User: The target is an integrase DNA-binding domain-containing protein from Novosphingobium, possibly just one domain of it.

Target sequence: MPLKELEVKYAPRRQRPYKLSDGGGLHVLVQPNGSKLWRLKYRFNGKEKLLSFGKYPDVTLATARAKRGEAKALLADGVDPAALRQAEQKEPSVGFGDCLTGSTMPFRRHDR

Starting minibinder: QEIYRIFMKAASSKKMRKARRKARRYFRRLEKKGLLEKASALETIRFIRNDLKLSKKDRRKLIQDFHNRFLKYAKNQ

This is the structural model for those sequences.
Amino acid sequence: MPLKELEVKYAPRRQRPYKLSDGGGLHVLVQPNGSKLWRLKYRFNGKEKLLSFGKYPDVTLATARAKRGEAKALLADGVDPAALRQAEQKEPSVGFGDCLTGSTMPFRRHDR
Amino acid sequence: QEIYRIFMKAASSKKMRKARRKARRYFRRLEKKGLLEKASALETIRFIRNDLKLSKKDRRKLIQDFHNRFLKYAKNQ
């Protein structure tokens, strides 16, 4: 069953981290401190990989689903979404800048 | 600028003539809007997927060739 917005909103904290699955590899990780992190589990070249999409509620369920769709489109064309994100973080003119949660690109290396 | 050059290299074959023509218009529009320096690899892949009207096989090959070239460029930065 796909997630409902209220299930994510009211997901309780627990002693240990746990996941609520939306299907298609997308889940939200609920951490003991109450943070809720969107992640996509996927396979590329036979390896299982994990890509973070950001924190709920900054990233809504609808936005997380859209990010999953984008990642799936890349995979269908043989592109690893994680590799693309990493490569774009090294590029001086910052592209879309955050394929990911961990991507907090500081402005200062932007000088033009 | 580098995204444009990477694309044109990936699309250098004879059969990509229409794709190169469409891409020149696309990148020129970005330049006129002041967005050329913000052009991203992901947005370029979206352009290839949605706007070039290539066969499924040609689209995949171009996207993979562009992506591989972009990874190589980024590795050297």
């Amino acid at each position: 069953m796909p997630l409902k917005e209220l299930e994510v909103k009211y997901a309780p904290r627990r002693q240990r981290p746990y996941k609520l699955s939306d299907g298609g590899g997308l889940h939200v990780l609920v951490q003991p401190n109450g943070s809720k992190l969107w992640r996509l589990k996927y396979r590329f070249n036979g390896k299982e990989k994990l890509l973070s999409f950001g924190k709920y509620p900054d990233v809504t369920l609808a936005t997380a689903r859209a990010k999953r769709g984008e990642a799936k489109a890349l995979l269908a064309d043989g592109v690893d979404p994680a590799a693309l994100r990493q490569a774009e973080q090294k590029e001086p003119s910052v592209g879309f800048g955050d394929c990911l949660t961990g991507s907090t690109m500081p402005f200062r290396r932007h000088d033009r | 600028q580098e995204i444009y050059r990477i694309f044109m290299k990936a699309a250098s074959s004879k059969k990509m003539r229409k794709a190169r023509r469409k891409a020149r218009r696309y990148f020129r529009r970005l330049e006129k809007k002041g967005l050329l320096e913000k052009a991203s690899a992901l947005e370029t892949i979206r352009f290839i997927r949605n706007d070039l009207k290539l066969s499924k096989k040609d689209r995949r090959k171009l996207i993979q060739d562009f992506h591989n070239r972009f990874l190589k460029y980024a590795k050297n930065q």

Where does the binder sit?

Advisor: Its third and fourth helices lie against a mostly helical stretch of the target, where acidic E70, D77, E88 and E91 surround nonpolar L74, V79, A83, L84 and A87. All structures and binding effects here come from computer models, not measurements.

User: Binder I63 touches target D77, and binder F70 lies against target L84, A87, E88 and E91. Does I63T with F70V leave binding better or worse?

Advisor: Far worse, by prediction. The binder shifts, and T63 still meets target D77, but V70 only grazes target V94. Losing the broad ring probably hurts, though the swaps are not separated.

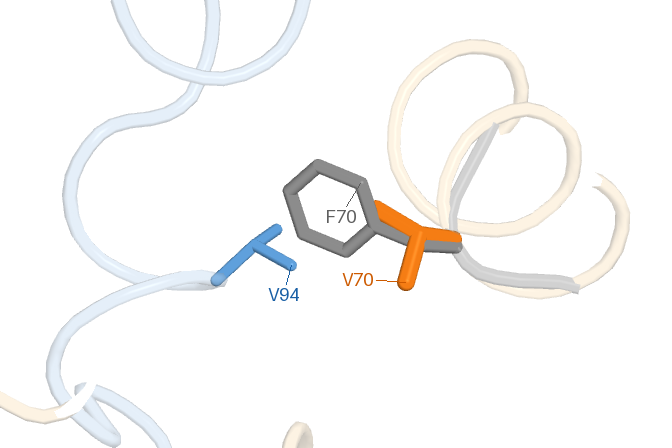
F70V near target V94, with the old binder overlaid on the new pose, the old side chain gray, the new orange and target residues blue. These views use one predicted model apiece and draw its polar contacts as dashes; the text counts only contacts that most of the models share.

User: Binder K32, in helix 2, has no steady target contact. Does K32R favour or disfavour binding?

Advisor: Neither, in the model. The pose moves, but arginine finds no lasting partner either, so K32 stays.

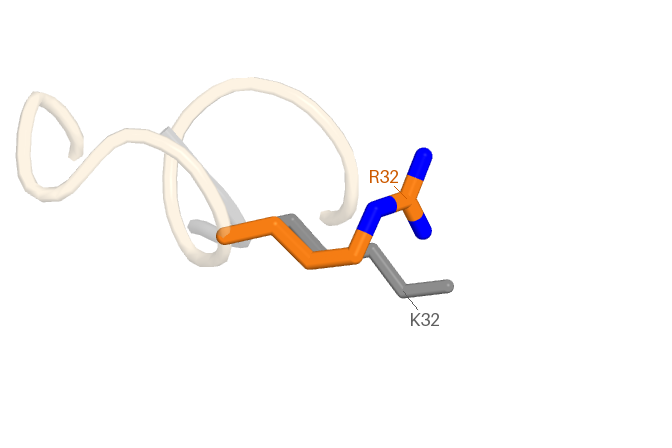
K32R, with no target residue close enough to draw.

User: Binder L42 rests on target E70, L74 and L84, with a backbone hydrogen bond to E88. Binder R59 salt-bridges target D77. Should we expect L42M with R59H to improve things?

Advisor: No, expect a decline. M42 keeps leucine's contacts, while H59 only hydrogen-bonds to target D77. The lost charge pairing is a plausible cause.

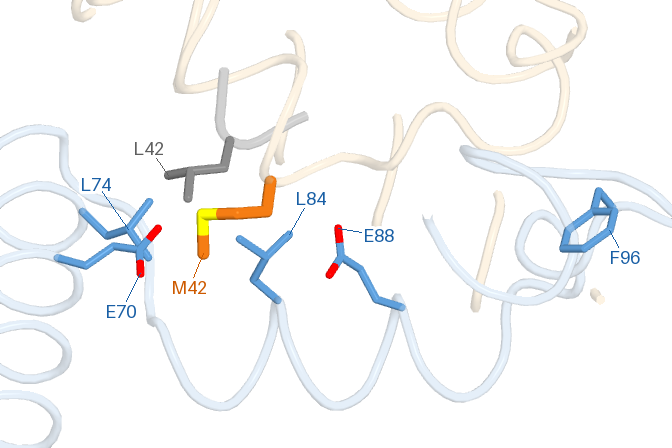
L42M with target E70, L74, L84, E88 and F96.

User: Binder Y73 leans on and hydrogen-bonds to target E91. With Y73D, does the binder become less sticky?

Advisor: Yes, it is predicted to be less sticky. The pose shifts and D73 has no steady contact. Aspartate is short, and target E91 probably repels it.

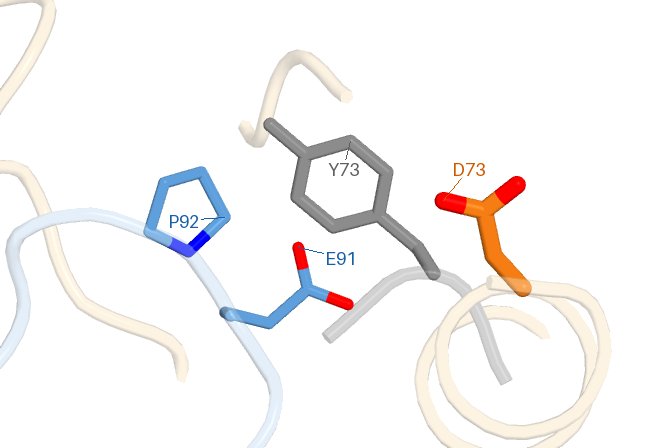
Y73D with target E91 and P92.

User: Binder R49 salt-bridges target E70 and D77 and touches A73, while binder A74 meets target A87. Is R49H with A74D better or worse?

Advisor: Far worse in the prediction, with no reliable placement of the binder. Removing a positive charge and adding a negative one could each hurt on this acidic surface.

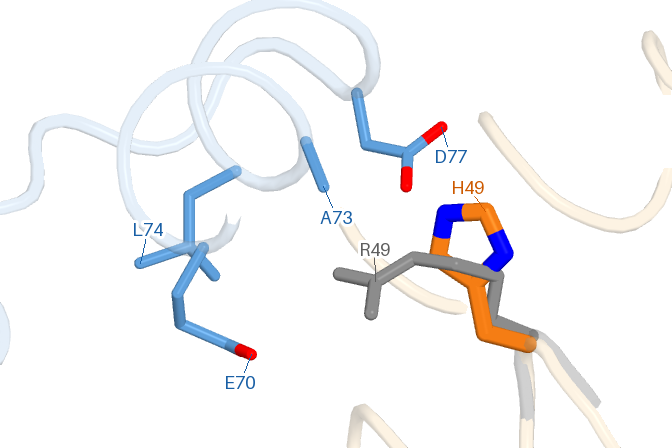
R49H overlaid on the earlier pose, with target E70, A73, L74 and D77.

User: Binder L42 and F70 both cover target L84. Comment on L42K with F70V.

Advisor: It strongly disfavours predicted binding, and the model cannot settle on a complex. Putting a charge at one nonpolar contact and shrinking the other probably spoils the packing.

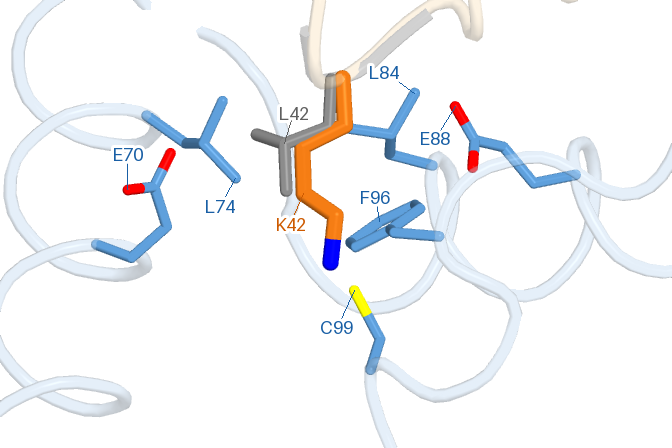
L42K overlaid on the earlier pose, with target E70, L74, L84, E88, F96 and C99.

User: Binder R49 pairs with target E70 and D77, and binder Y73 with target E91. Would R49K with Y73Q be an improvement?

Advisor: No, expect a steep decline, with the binding position uncertain. Lysine keeps the charge but lacks arginine's broad hydrogen-bonding tip, and glutamine lacks the ring. Either may matter.

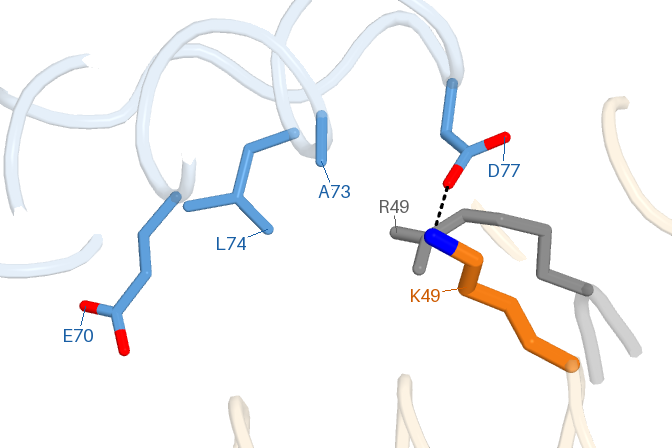
R49K with target E70, A73, L74 and D77.

User: Binder K38, in a loop, brushes target S93, V94 and G95. Binder Q64 hydrogen-bonds to the backbone of target D77. Does K38A with Q64K make it less sticky?

Advisor: Yes, much less by prediction, and no convincing pose emerges. Lysine may fail to reproduce glutamine's hydrogen bond, but K38A could also contribute.

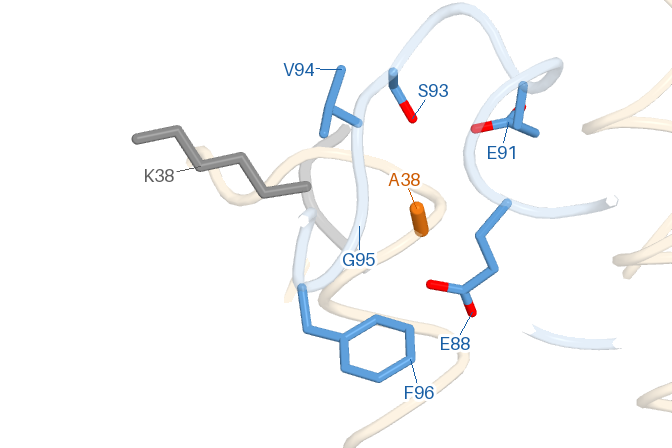
K38A overlaid on the earlier pose, with target E88, E91, S93, V94, G95 and F96.

User: Binder F70 spans target L84, A87, E88 and E91, and binder A74 touches target A87. Is F70Y with A74V better or worse?

Advisor: Better, as modelled, making this mutant the best design so far. Y70 keeps the ring's contacts and hydrogen-bonds to target E91, while V74 also reaches target K90. As the pose shifts, binder E43 meets target F107 and binder Y73 stops packing against target E91. The added hydroxyl and the larger nonpolar side chain may both help.

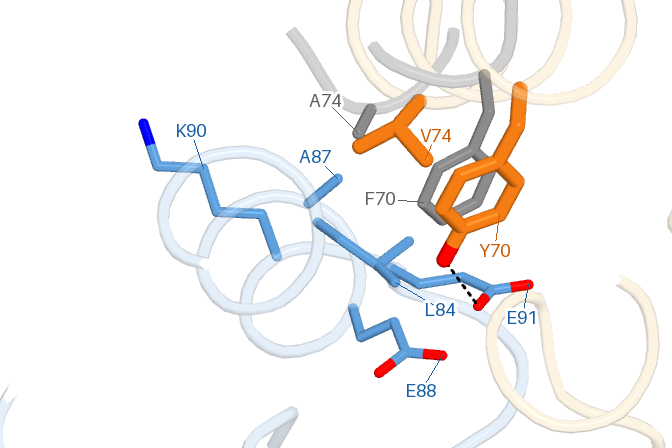
F70Y and A74V with target L84, A87, E88, K90 and E91.

User: Binder R49 reaches target E70, A73 and D77. Does R49N favour or disfavour binding?

Advisor: It heavily disfavours computed binding, leaving no trustworthy pose. This lone swap shows that the position matters, probably because short, neutral asparagine cannot replace the salt bridges.

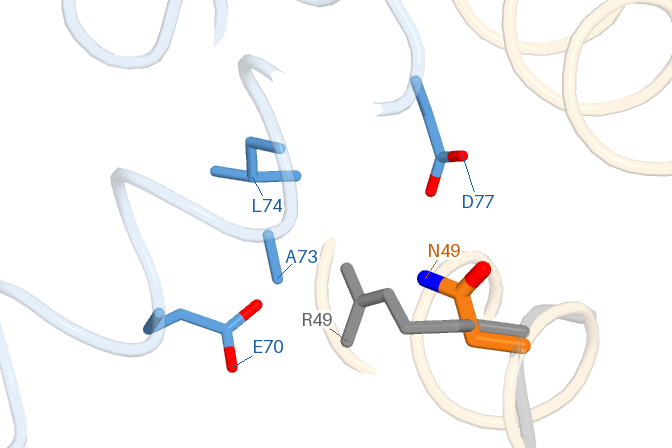
R49N overlaid on the earlier pose, with target E70, A73, L74 and D77.

User: Binder S40, in a loop, just skims target E88 and F107. Should S40F improve the binder?

Advisor: No, a large decline is expected, with no dependable docking. Serine's faint contacts do not explain this, though the loop may need a small, neutral residue.

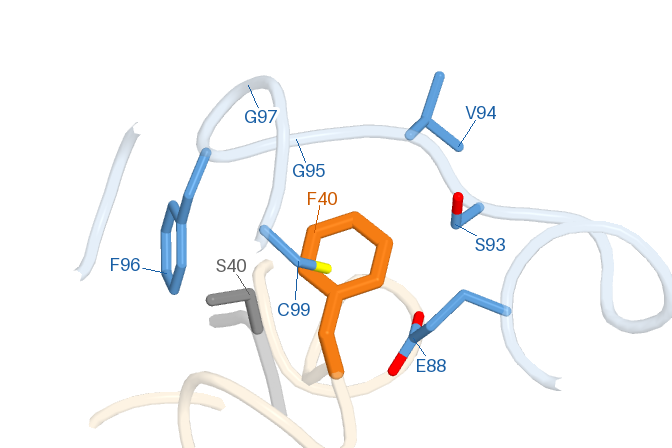
S40F with target E88, S93, V94, G95, F96, G97 and C99.

User: Binder E43 touches target F107, and binder V74 touches target A87 and K90. Is the E43D and V74K mutant less sticky?

Advisor: No, about equally sticky in the model, so neither swap is kept. The pose shifts, D43 has no steady contact, K74 retains only target A87, and binder Y70 lets go of target E91. The contacts do not explain why these losses cost so little.

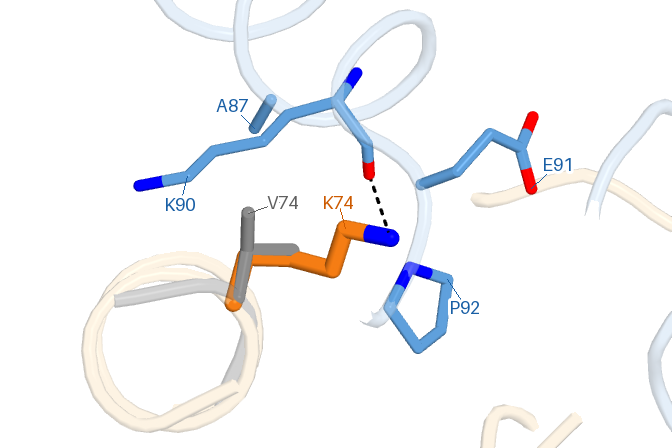
V74K with target A87, K90, E91 and P92, the old binder overlaid on the new pose.

User: Binder S40 skims target E88 and F107. Binder R60 lies against target D77 and hydrogen-bonds to the backbone of A76. Is S40D with R60K better or worse?

Advisor: Far worse by prediction, with the complex poorly defined. Aspartate near target E88 may be repelled, or lysine may miss arginine's backbone bond.

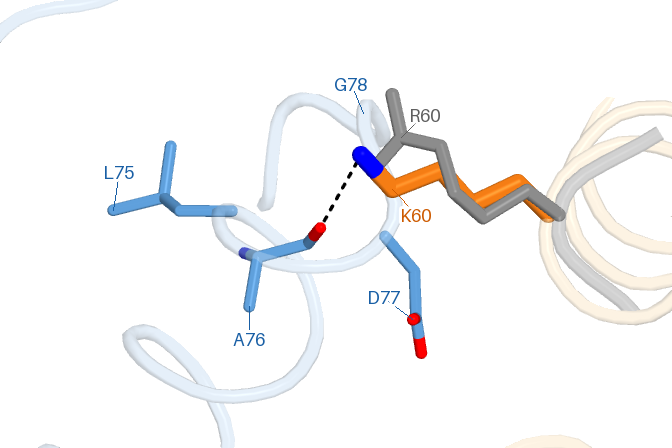
R60K with target L75, A76, D77 and G78.

User: Binder E2, in helix 1, makes no lasting target contact. Comment on E2R.

Advisor: It favours predicted binding and gives the best design so far. R2 packs against and salt-bridges target E91, although the shifted pose separates binder E43 from target F107 and binder I45 from target L84. Reversing the charge likely suits this acidic edge.

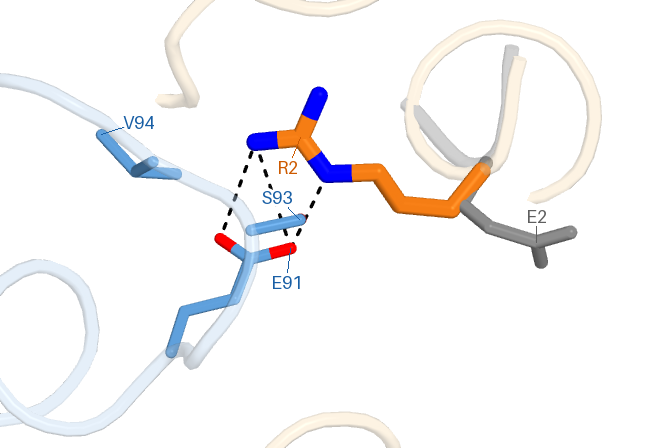
E2R with target E91, S93 and V94.

User: Binder R49 now touches target A73 and salt-bridges D77. Binder Y70 covers target L84, A87, E88 and E91, hydrogen-bonding to the last. Should R49Y with Y70F improve things?

Advisor: No, expect a decline. Y49 packs against and hydrogen-bonds to target D77 and the A73 backbone, but carries no charge. F70 keeps its packing without the hydrogen bond, and in the shifted pose binder L42 leaves target L74 and L84. Any of these losses could be responsible.

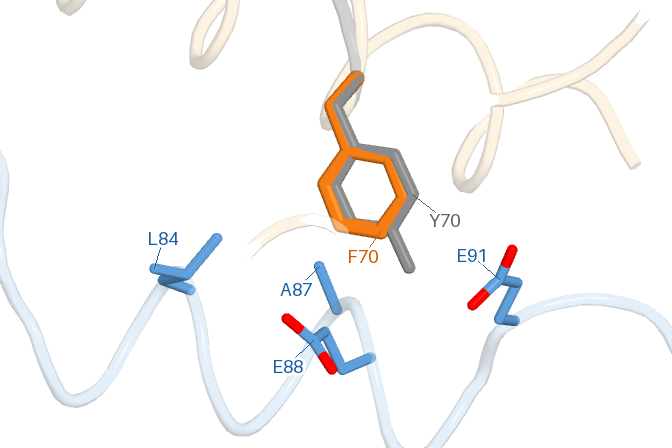
Y70F with target L84, A87, E88 and E91, the old binder overlaid on the new pose.

User: Binder I3 has no steady target contact, and binder H67 rests on target V79 and L84. Does I3L with H67N make it less sticky?

Advisor: No, it is predicted to be stickier, and becomes the best design so far. The pose shifts, L3 still has no steady partner, and N67 touches only target V79. The contacts explain no gain, and neither swap can be credited alone.

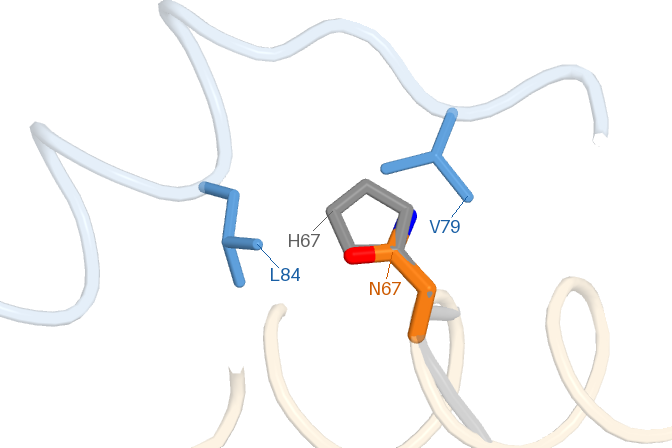
H67N with target V79 and L84, the old binder overlaid on the new pose.

User: Binder S12, in a loop, has no regular target contact, while binder Y70 covers target L84, A87, E88 and E91. Is S12W with Y70K better or worse?

Advisor: Far worse in the model, which finds no credible placement. Lysine probably cannot replace the ring's flat packing surface, though the bulky tryptophan may also interfere.

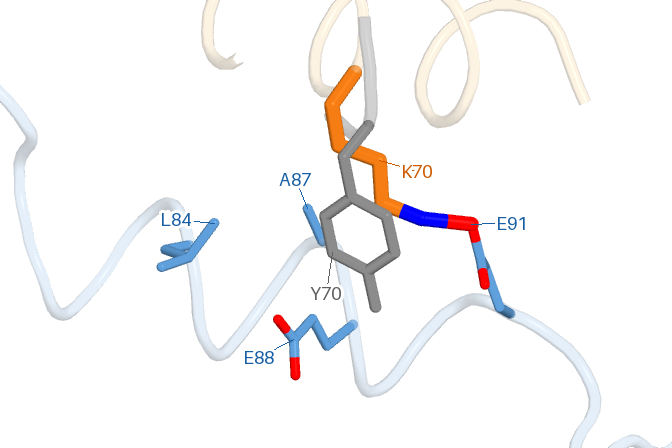
Y70K with target L84, A87, E88 and E91.

User: Which design comes out best overall?

Advisor: The one carrying E2R, I3L, H67N, F70Y and A74V. Its predicted binding is far better than the starting design's, and its interface is modelled with confidence.

Final sequence: QRLYRIFMKAASSKKMRKARRKARRYFRRLEKKGLLEKASALETIRFIRNDLKLSKKDRRKLIQDFNNRYLKYVKNQ

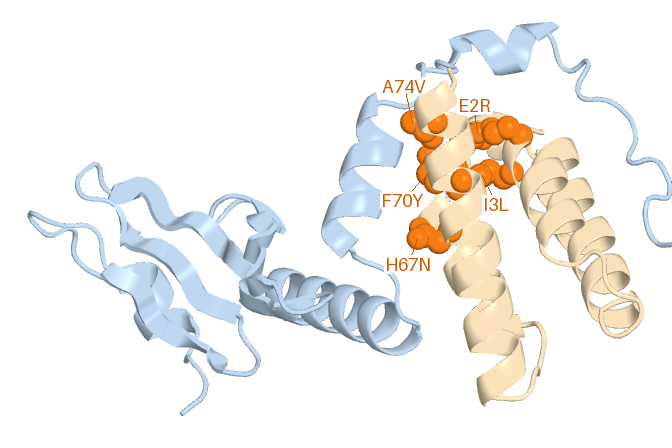
The final complex, with the target pale blue, the binder pale orange and side chains that differ from the start as orange spheres.

User: What does this target want from a binder?

Advisor: The predictions favour nonpolar packing ringed by positive charges. Binder L42 covers target L74 and L84, and position 70 appears to need an aromatic ring over target L84 and A87. Tyrosine there, paired with V74, is preferred, although its hydrogen bond to target E91 can be lost with little predicted cost.

Arginine suits the acidic rim, with binder R2 at target E91, R49 and R59 at D77, and R46 at E70. Single swaps support R2 and R49, whereas R46 is untested. Binder R60 and Q64, which hydrogen-bond to the target backbone, seem worth keeping, though that evidence comes from paired swaps.

The models argue against shortening or neutralising binder R49, adding bulk at binder S40, and placing aspartate at binder position 73. Less certainly, they disfavour acids at binder positions 40 and 74, and lysine in place of the interface arginines or the central nonpolar residues.